Scientist: The target is the molybdopterin synthase sulfur carrier subunit: MTITLKYFGLLADITQLKEEQFTFDEDTILVSALKSKIESSYPKIQNTAYNIAVNQTIVDFRATIKDQDVVAFLPPFAGG

The starting antibody Fv, numbered sequentially along each chain, is: VH: EVTLKESGPALVKPTQTLTLTCTFSGFSLDEEGVGVGWIRQPPGKALEWLANILWIDVKAYNPSLKNRLTISKDTSKNQVVLTMTNMDPVDTATYYCARDDETGFGVWGQGTMVTVSS VL: DIQMTQSPSSLSASVGDRVTITCLASEDLRKYLAWYQQKPGKAPKLLIYAASTLQSGVPSRFSGSGSGTDYTLTISSLQPEDFATYYCQQLLKMPYTFGGGTKVEIK

A model of the two together, with the target as the first chain:
């Protein structure tokens, strides 16, 4: 599957990207698996609090991600 | 000066859908790092967070109110709308909208009392 | 969900007393915590954000402290206008839960 990742606020500062695409062999993955992958790719994110939205709705770590989903990495509630 | 004001019906019958509008001034939902949230408070009880909508149209909902809530924004009118389906007498509360920013809920509306009764 | 346990649920104190209100979270909040004051018939007013940062216009007798799961609001010298209910709220992740509140009554 292929998904679009979007980064906001401090997350964009850490990645130096506003957006990127990721490809996985699986048809679906959990949000928790994506978090682990991204924290491995960008170690500074491990020490940063953030939320994940899938297709414009905030989700928890048990949510599933499927092909063509848009996944946003956002600062916690107090944006900025 | 930032202000927010809630509007909607004061009385709703059980099973009806509540629609509340938050009209605000002094900021725009086009501003980065800004959102609007809804919080309710039953008479004599604690505050309960309901939903947020962010400037990028990202939405967050209280999962205990699963599938009953919808939040939307109209940036051109400086409005946020909350709908809550299948109202019940236990949903009787004061409903507040508030600006979400780097401080949390830094500015609140005055609240609007909604009574759910046959 | 992050559970927020606020204590005490109520207290009575005299003008000039030091008042301490505690908020316990079920998991590490990383200081994403706010304190609000609410007077009867009024909307909540933000006092403290980011666990310890005083909101503009809030008297310096109010202070916030804590980290991890344990957070405290302190009023160093209680004033008559401080009669209110106080709430904590975690802002780390949804649902953005509030504590149950602490009602402060002046003796």
């Amino acid at each position: 599957m292929t998904i679009t990742l979007k980064y906001f606020g401090l997350l964009a500062d850490i990645t130096q990207l506003k957006e990127e695409q990721f490809t996985f062999d699986e048809d679906t993955i959990l949000v928790s698996a994506l978090k682990s992958k991204i924290e491995s790719s960008y170690p500074k994110i491990q020490n940063t609090a953030y939320n994940i939205a899938v297709n414009q709705t905030i989700v928890d770590f048990r949510a599933t991600i499927k092909d063509q989903d848009v996944v946003a990495f956002l600062p916690p509630f107090a944006g900025g | 000066e930032v202000t927010l004001k809630e509007s909607g019906p004061a009385l709703v019958k059980p099973t009806q859908t509540l629609t509340l509008t938050c009209t605000f001034s002094g900021f725009s939902l086009d501003e980065e790092g800004v959102g609007v949230g809804w919080i309710r408070q039953p008479p004599g009880k604690a505050l309960e967070w309901l939903a947020n909508i962010l400037w990028i149209d990202v939405k967050a909902y209280n999962p205990s109110l699963k599938n009953r809530l919808t939040i939307s924004k109209d940036t051109s009118k400086n409005q946020v709308v909350l709908t809550m389906t299948n109202m019940d007498p236990v949903d009787t509360a004061t409903y507040y909208c508030a600006r979400d920013d780097e401080t949390g809920f830094g500015v609140w509306g005055q609240g609007t009392m909604v009574t759910v009764s046959s | 969900d992050i559970q927020m346990t606020q204590s005490p649920s109520s207290l009575s104190a005299s003008v000039g007393d030091r008042v301490t209100i505690t908020c316990l979270a079920s998991e590490d909040l990383r200081k994403y915590l706010a304190w609000y004051q609410q007077k009867p018939g009024k909307a909540p007013k933000l006092l403290i954000y980011a666990a310890s940062t005083l909101q503009s216009g809030v008297p310096s007798r109010f202070s916030g402290s804590g980290s991890g799961t344990d957070y405290t609001l302190t009023i160093s010298s209680l004033q008559p206008e401080d009669f209110a209910t106080y709430y904590c709220q975690q802002l780390l992740k949804m649902p953005y839960t509030f504590g149950g509140g602490t009602k402060v009554e002046i003796k």

Colleague: All structures and binding effects here are computed predictions, not measurements.

Scientist: What does VH Glu102Met/VL Leu91Ala do?

Colleague: VH Glu102 in CDR-H3 grazes target Ala78 and Gly79, while VL Leu91 in CDR-L3 rests against target Phe77. The pair is predicted to weaken binding. Methionine reaches target Gly80, but alanine only brushes Pro76 and Phe77. Lost packing may contribute, though neither replacement is isolated.

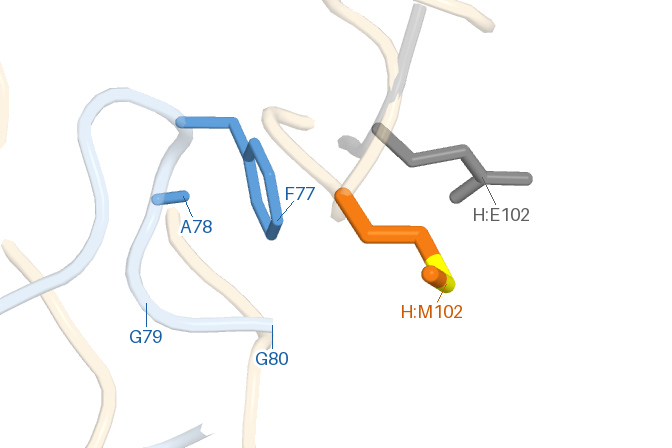
VH Glu102Met beside target Phe77 to Gly80, with the old side chain gray, the new one orange and target residues blue. The close-ups each come from a single predicted structure, whose polar contacts are dashed; the description keeps to bonds found in a majority of the models.

Scientist: And VL Leu91Glu/Tyr96Trp?

Colleague: Both original CDR-L3 residues contact target Phe77, and the tyrosine hydrogen-bonds to target Asn51. This variant is predicted to bind far more weakly, and no reliable pose emerges. A charge beside the phenyl ring or loss of the tyrosine hydroxyl could be responsible.

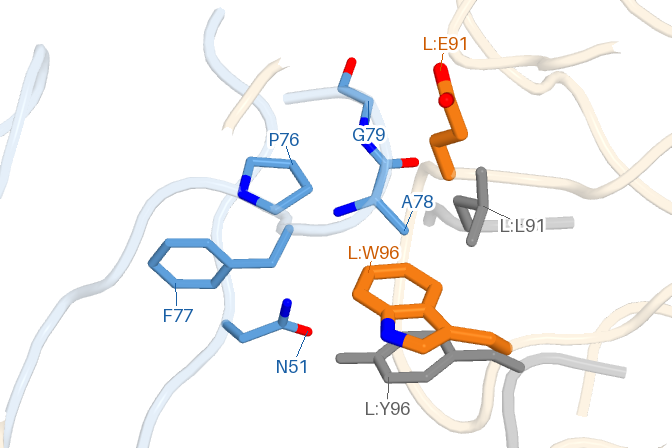
VL Leu91Glu/Tyr96Trp with target Asn51 and Phe77.

Scientist: What about VH Asn52Phe/Ala60Lys, in CDR-H2?

Colleague: VH Asn52 has no consistent target contact, and VH Ala60 sits against target Ile58. Predicted binding is much weaker. The complex cannot be modelled confidently, so crowding by the larger side chains is only a guess.

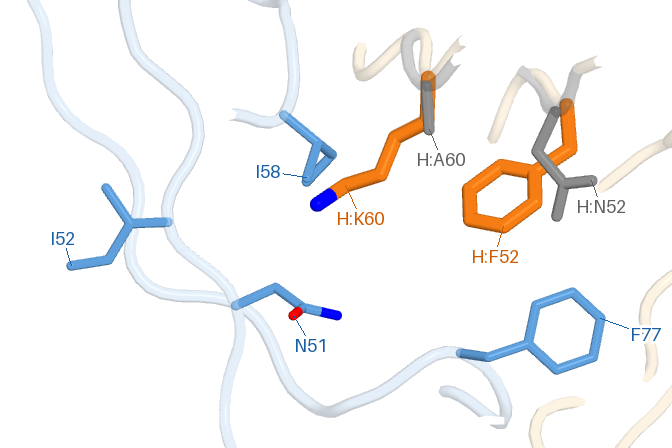
VH Asn52Phe/Ala60Lys overlaid on the earlier pose, with target Asn51, Ile58 and Phe77.

Scientist: VL Leu92Val on its own?

Colleague: This CDR-L3 leucine lightly touches target Ala49, Asn51 and Pro76. Predicted binding is essentially unchanged. Valine makes the same glancing contacts, suggesting that leucine's extra carbon adds little.

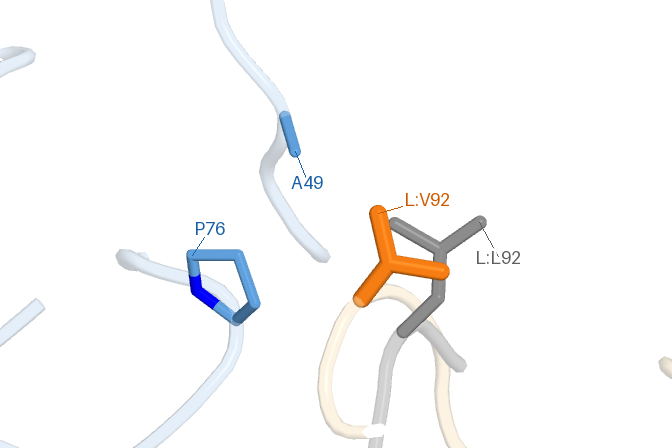
VL Leu92Val near target Ala49 and Pro76.

Scientist: How does VL Met94Tyr fare?

Colleague: The methionine, also in CDR-L3, lies against target Ile58. Tyrosine is predicted to strengthen binding, making this the best design so far. It keeps that contact and adds packing and a backbone hydrogen bond to target Asn51. These gains probably outweigh the lost contact between VL Tyr32 and target Ala49.

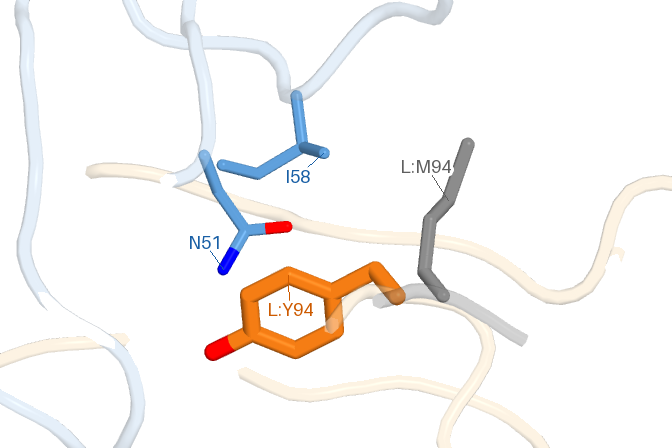
VL Met94Tyr with target Asn51 and Ile58.

Scientist: From that design, what does VH Gly33Ile/Leu54Trp do?

Colleague: VH Gly33 in CDR-H1 just reaches target Ala78, and VH Leu54 in CDR-H2 grazes target Leu74. The pair is predicted to weaken binding greatly. Isoleucine finds no steady contact. Tryptophan meets target Ile58 and Phe77, but VL Tyr94 loses its packing against target Asn51, so added bulk may disturb the neighboring fit.

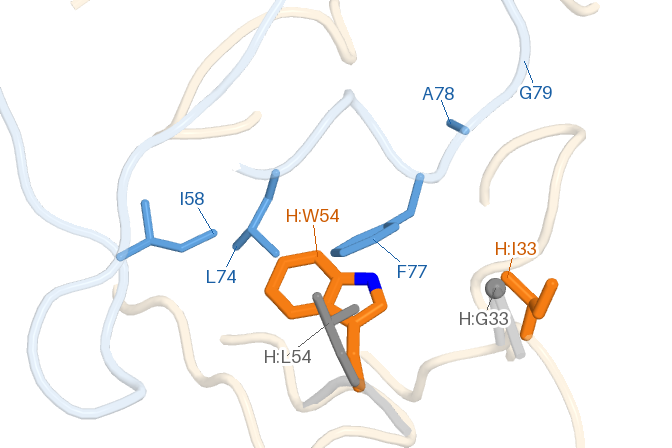
VH Gly33Ile/Leu54Trp with target Ile58, Leu74, Phe77 and Ala78.

Scientist: And VH Glu102Trp/Gly104Leu, in CDR-H3?

Colleague: Both original residues only skim target Phe77. The variant is predicted to bind more weakly. Both new side chains pack against that ring, and tryptophan also covers target Phe8, Gly9, Pro75 and Ala78. However, VL Tyr94 loses its backbone hydrogen bond to target Asn51, which may matter more than the added hydrophobic contact.

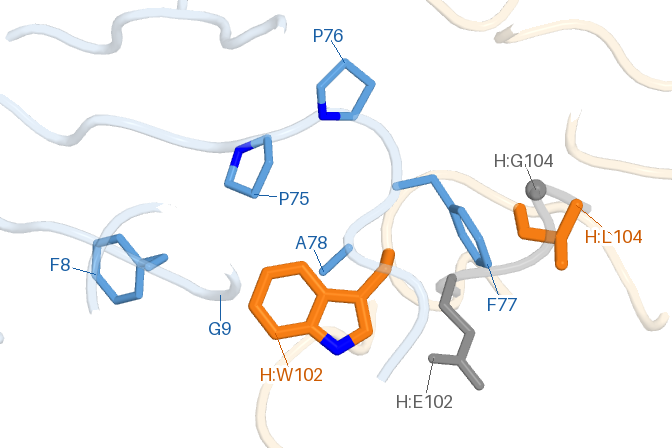
VH Glu102Trp/Gly104Leu near target Phe8 and Phe77, with the old binder overlaid on the new pose.

Scientist: What happens with VH Val58Gln/Glu102Ala?

Colleague: VH Val58 in CDR-H2 nestles among target Ala53, Gln56, Ile58 and Leu74, while VH Glu102 brushes target Phe77. Much weaker binding is predicted, without a trustworthy pose. A longer, polar glutamine plausibly suits that largely hydrophobic patch poorly, though the alanine may contribute.

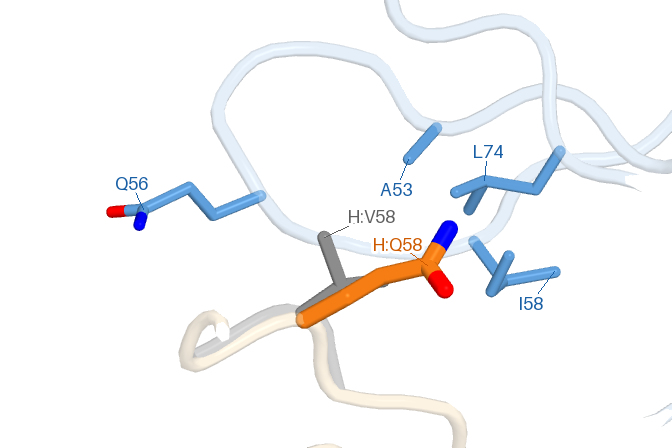
VH Val58Gln overlaid on the earlier pose, with target Ala53, Gln56, Ile58 and Leu74.

Scientist: VH Val34Ile/VL Leu91Gly?

Colleague: VH Val34 in CDR-H1 makes no steady target contact, and VL Leu91 leans on target Phe77. Predicted binding stays about level, so neither replacement is kept. Glycine forms a backbone hydrogen bond with target Phe77, VH Phe105 packs against that ring, and the VH Glu102 backbone bonds to target Gly79 and Gly80. These contacts may compensate for the missing leucine.

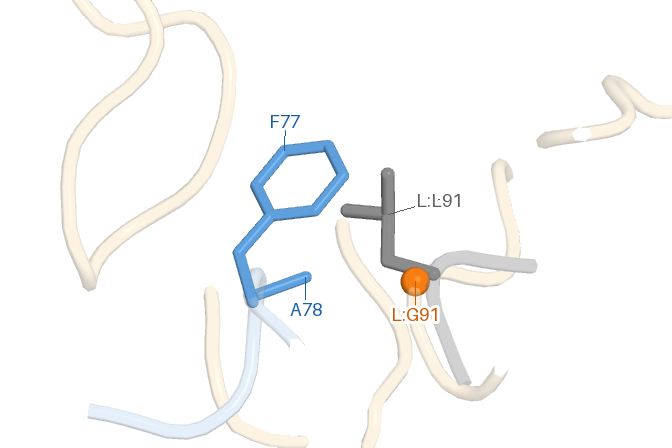
VL Leu91Gly beside target Phe77 and Ala78.

Scientist: What about VH Leu54Ile/Ala60Gly?

Colleague: The leucine grazes target Leu74, and the alanine's methyl group meets target Ile58. This pair is predicted to weaken binding. Isoleucine keeps the light touch, but glycine scarcely reaches Ile58. VL Tyr94 loses its hold on target Asn51, and VL Leu91 its packing against target Phe77. Perhaps the methyl helps seat both chains.

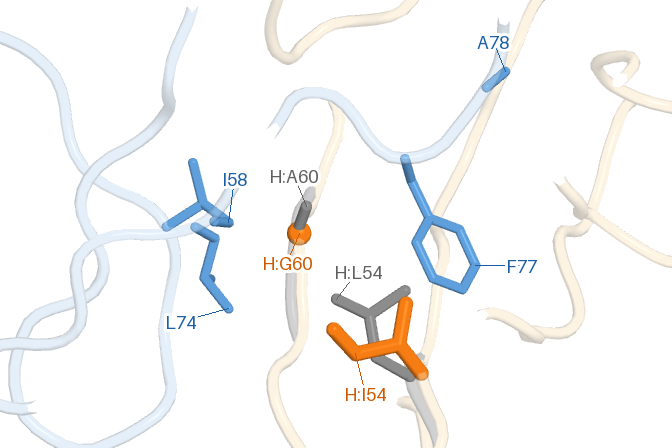
VH Leu54Ile/Ala60Gly with target Ile58, Leu74 and Phe77.

Scientist: And VH Val34Ile/Val58Thr?

Colleague: VH Val34 lacks a steady contact, whereas VH Val58 occupies that largely hydrophobic patch. The prediction is weaker binding. Isoleucine just reaches target Ala78, and threonine retains target Gln56 and Ile58 but loses Ala53 and Leu74. Threonine resembles valine in shape, so its polar hydroxyl is a likely cause.

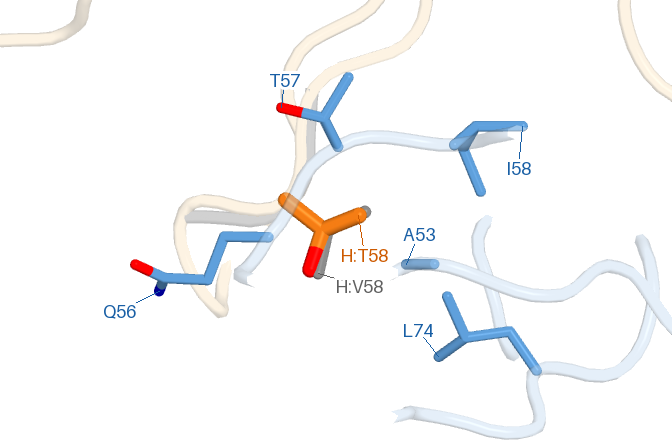
VH Val58Thr among target Ala53, Gln56, Ile58 and Leu74.

Scientist: How does VH Gly33Trp/Ile56Arg compare?

Colleague: VH Gly33 skims target Ala78. VH Ile56 in CDR-H2 contacts target Phe8 and hydrogen-bonds through its backbone to target Gln56. The variant is predicted to bind far more weakly and has no dependable pose. Both variants enlarging VH Gly33 fare badly, hinting at limited room, but each carries another replacement.

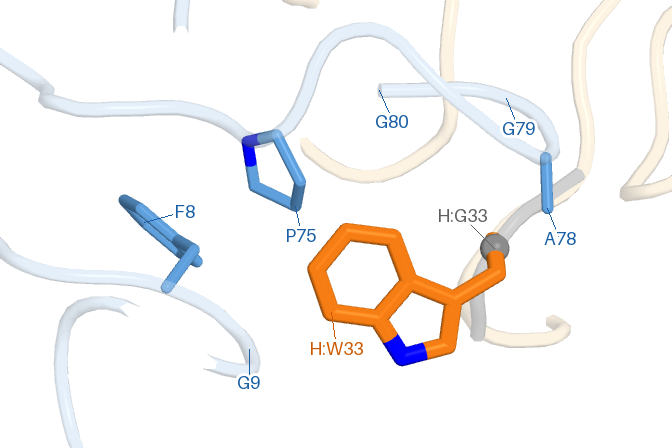
VH Gly33Trp with target Phe8, Pro75 and Ala78.

Scientist: What does VH Asp100Trp/VL Tyr94Gln do?

Colleague: VH Asp100 in CDR-H3 lightly touches target Phe77 and Ala78, while VL Tyr94 engages target Asn51 and Ile58. The pair is predicted to weaken binding sharply. Tryptophan packs against target Phe77. Glutamine contacts target Ile58 and bonds to its backbone, but gives up Asn51, and VL Arg30 loses its hydrogen bond to target Asn47. Those losses may explain the drop.

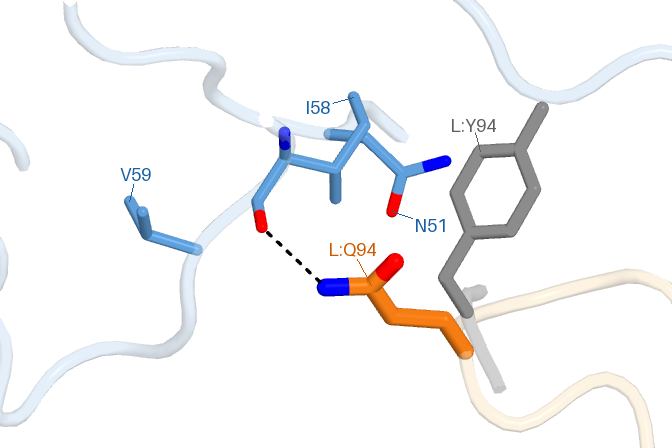
VL Tyr94Gln with target Asn51, Ile58 and Val59.

Scientist: And VH Glu31Thr/Asp100Leu?

Colleague: VH Glu31 in CDR-H1 has no consistent contact, and VH Asp100 borders target Phe77 and Ala78. This variant is predicted to bind more tightly and becomes the best design so far. Threonine finds no steady partner either, but the new leucine and VH Leu54 pack against target Phe77 as VL Tyr32 leaves it. The VH Glu102 backbone also bonds to target Ala78 and Gly79. A hydrocarbon probably suits the phenyl ring better than a carboxylate, although the two replacements' effects cannot be separated.

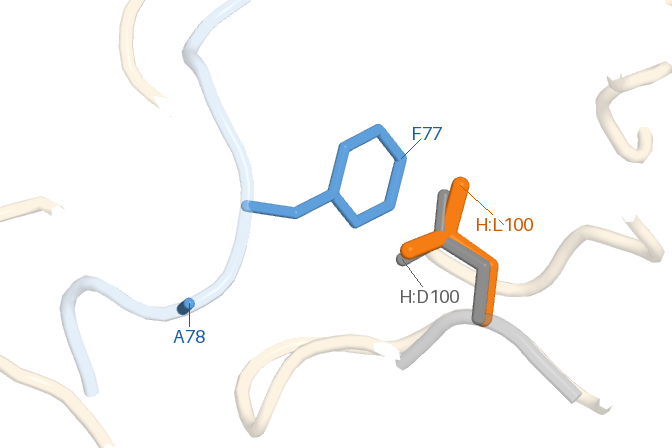
VH Asp100Leu beside target Phe77 and Ala78.

Scientist: From there, VH Ile56Asn/Glu102Lys?

Colleague: VH Ile56 touches target Phe8 and bonds to target Gln56. VH Glu102 now makes backbone hydrogen bonds with target Ala78 through Gly80 and packs against Gly80. No clear change in binding is predicted, and the pair is dropped. All those contacts persist, probably because backbone bonds can tolerate different side chains, even a charge reversal.

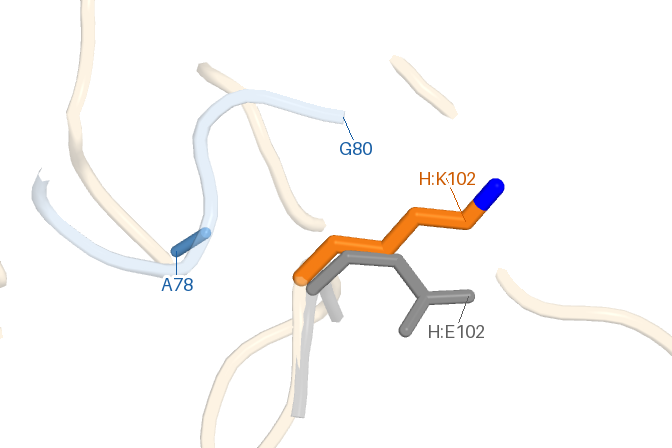
VH Glu102Lys near target Ala78 and Gly80.

Scientist: What about VL Leu92Val/Lys93Leu?

Colleague: In this design the VL Leu92 backbone bonds to target Asn51, which VL Lys93 only grazes. The pair is predicted to strengthen binding and is carried forward. Valine keeps the bond, and the new leucine brushes target Tyr50 and Asn51, while some contacts with target Ala49 and Gly80 disappear. The contacts don't explain the gain. The valine alone was neutral, which points toward VL Lys93Leu, but that was in a different background.

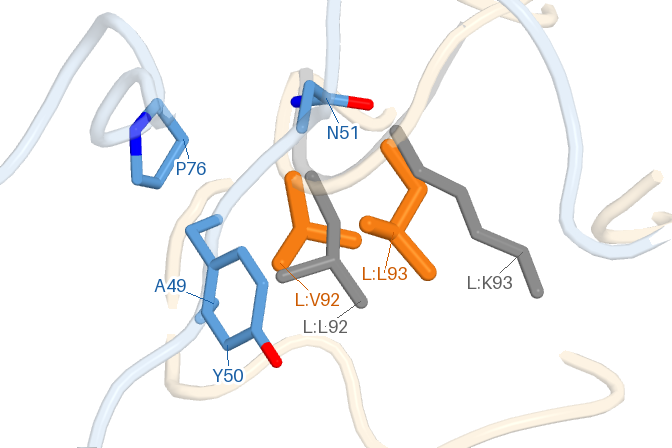
VL Leu92Val/Lys93Leu with target Ala49, Tyr50, Asn51 and Pro76.

Scientist: And VL Arg30Ile?

Colleague: This CDR-L1 arginine hydrogen-bonds to the backbone of target Asn47 and lies along Thr48 and Ala49. Predicted binding hardly moves, so arginine stays. Isoleucine merely grazes target Ala49, suggesting that the arginine's contacts bring little net benefit.

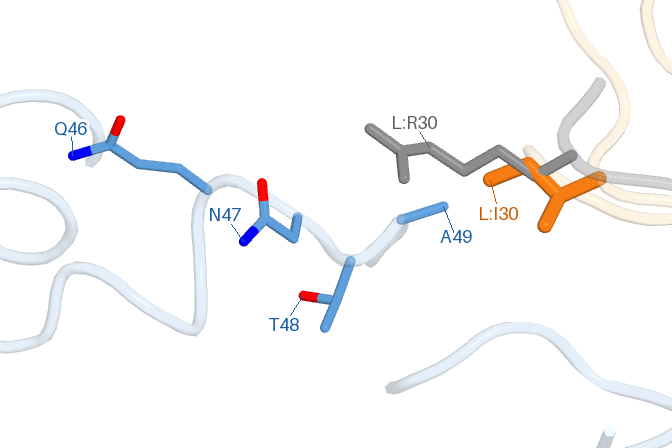
VL Arg30Ile beside target Gln46 to Ala49.

Scientist: Which design is best overall?

Colleague: The one carrying VH Glu31Thr/Asp100Leu and VL Leu92Val/Lys93Leu/Met94Tyr, which is predicted to bind far more tightly than the start: VH: EVTLKESGPALVKPTQTLTLTCTFSGFSLDTEGVGVGWIRQPPGKALEWLANILWIDVKAYNPSLKNRLTISKDTSKNQVVLTMTNMDPVDTATYYCARLDETGFGVWGQGTMVTVSS VL: DIQMTQSPSSLSASVGDRVTITCLASEDLRKYLAWYQQKPGKAPKLLIYAASTLQSGVPSRFSGSGSGTDYTLTISSLQPEDFATYYCQQLVLYPYTFGGGTKVEIK

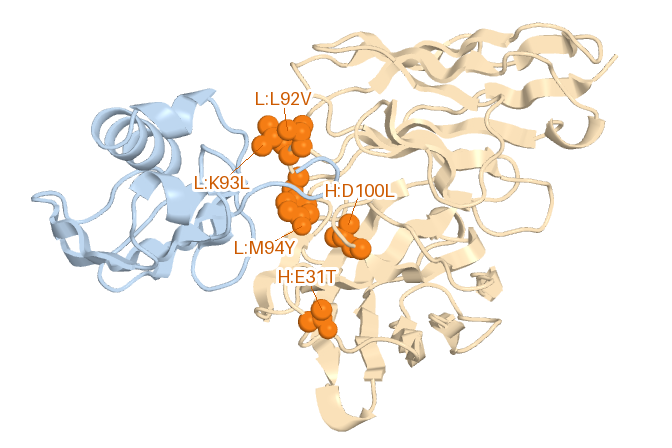
The final complex, with the target pale blue, the binder pale orange and side chains that differ from the start as orange spheres.

Scientist: So what does this target want from a binder?

Colleague: The predictions favor nonpolar packing around target Phe77, supplied by VH Leu54, Trp55 and Leu100 and by VL Tyr32, which contacts it again in the final model. Around target Ile58, they favor compact hydrophobic side chains, VH Val58 and Ala60, with the VH Lys59 backbone bonding to target Gln56 and Ile58. Tyrosine at VL 94, the only gain isolated by a single replacement, spans target Asn51 and Ile58.

Backbone hydrogen bonds from VL Val92 and Tyr94 to target Asn51, and from VH Glu102 to the target's tail, round out the interface. Leucine at VL 93 appears helpful for unclear reasons.

Judging from paired replacements, the predictions discourage polar side chains at VH 58, glycine or lysine at VH 60, extra bulk at VH 33, and glutamate at VL 91 combined with tryptophan at VL 96. They also disfavor large aromatics that add contacts while the hold on target Asn51 is lost.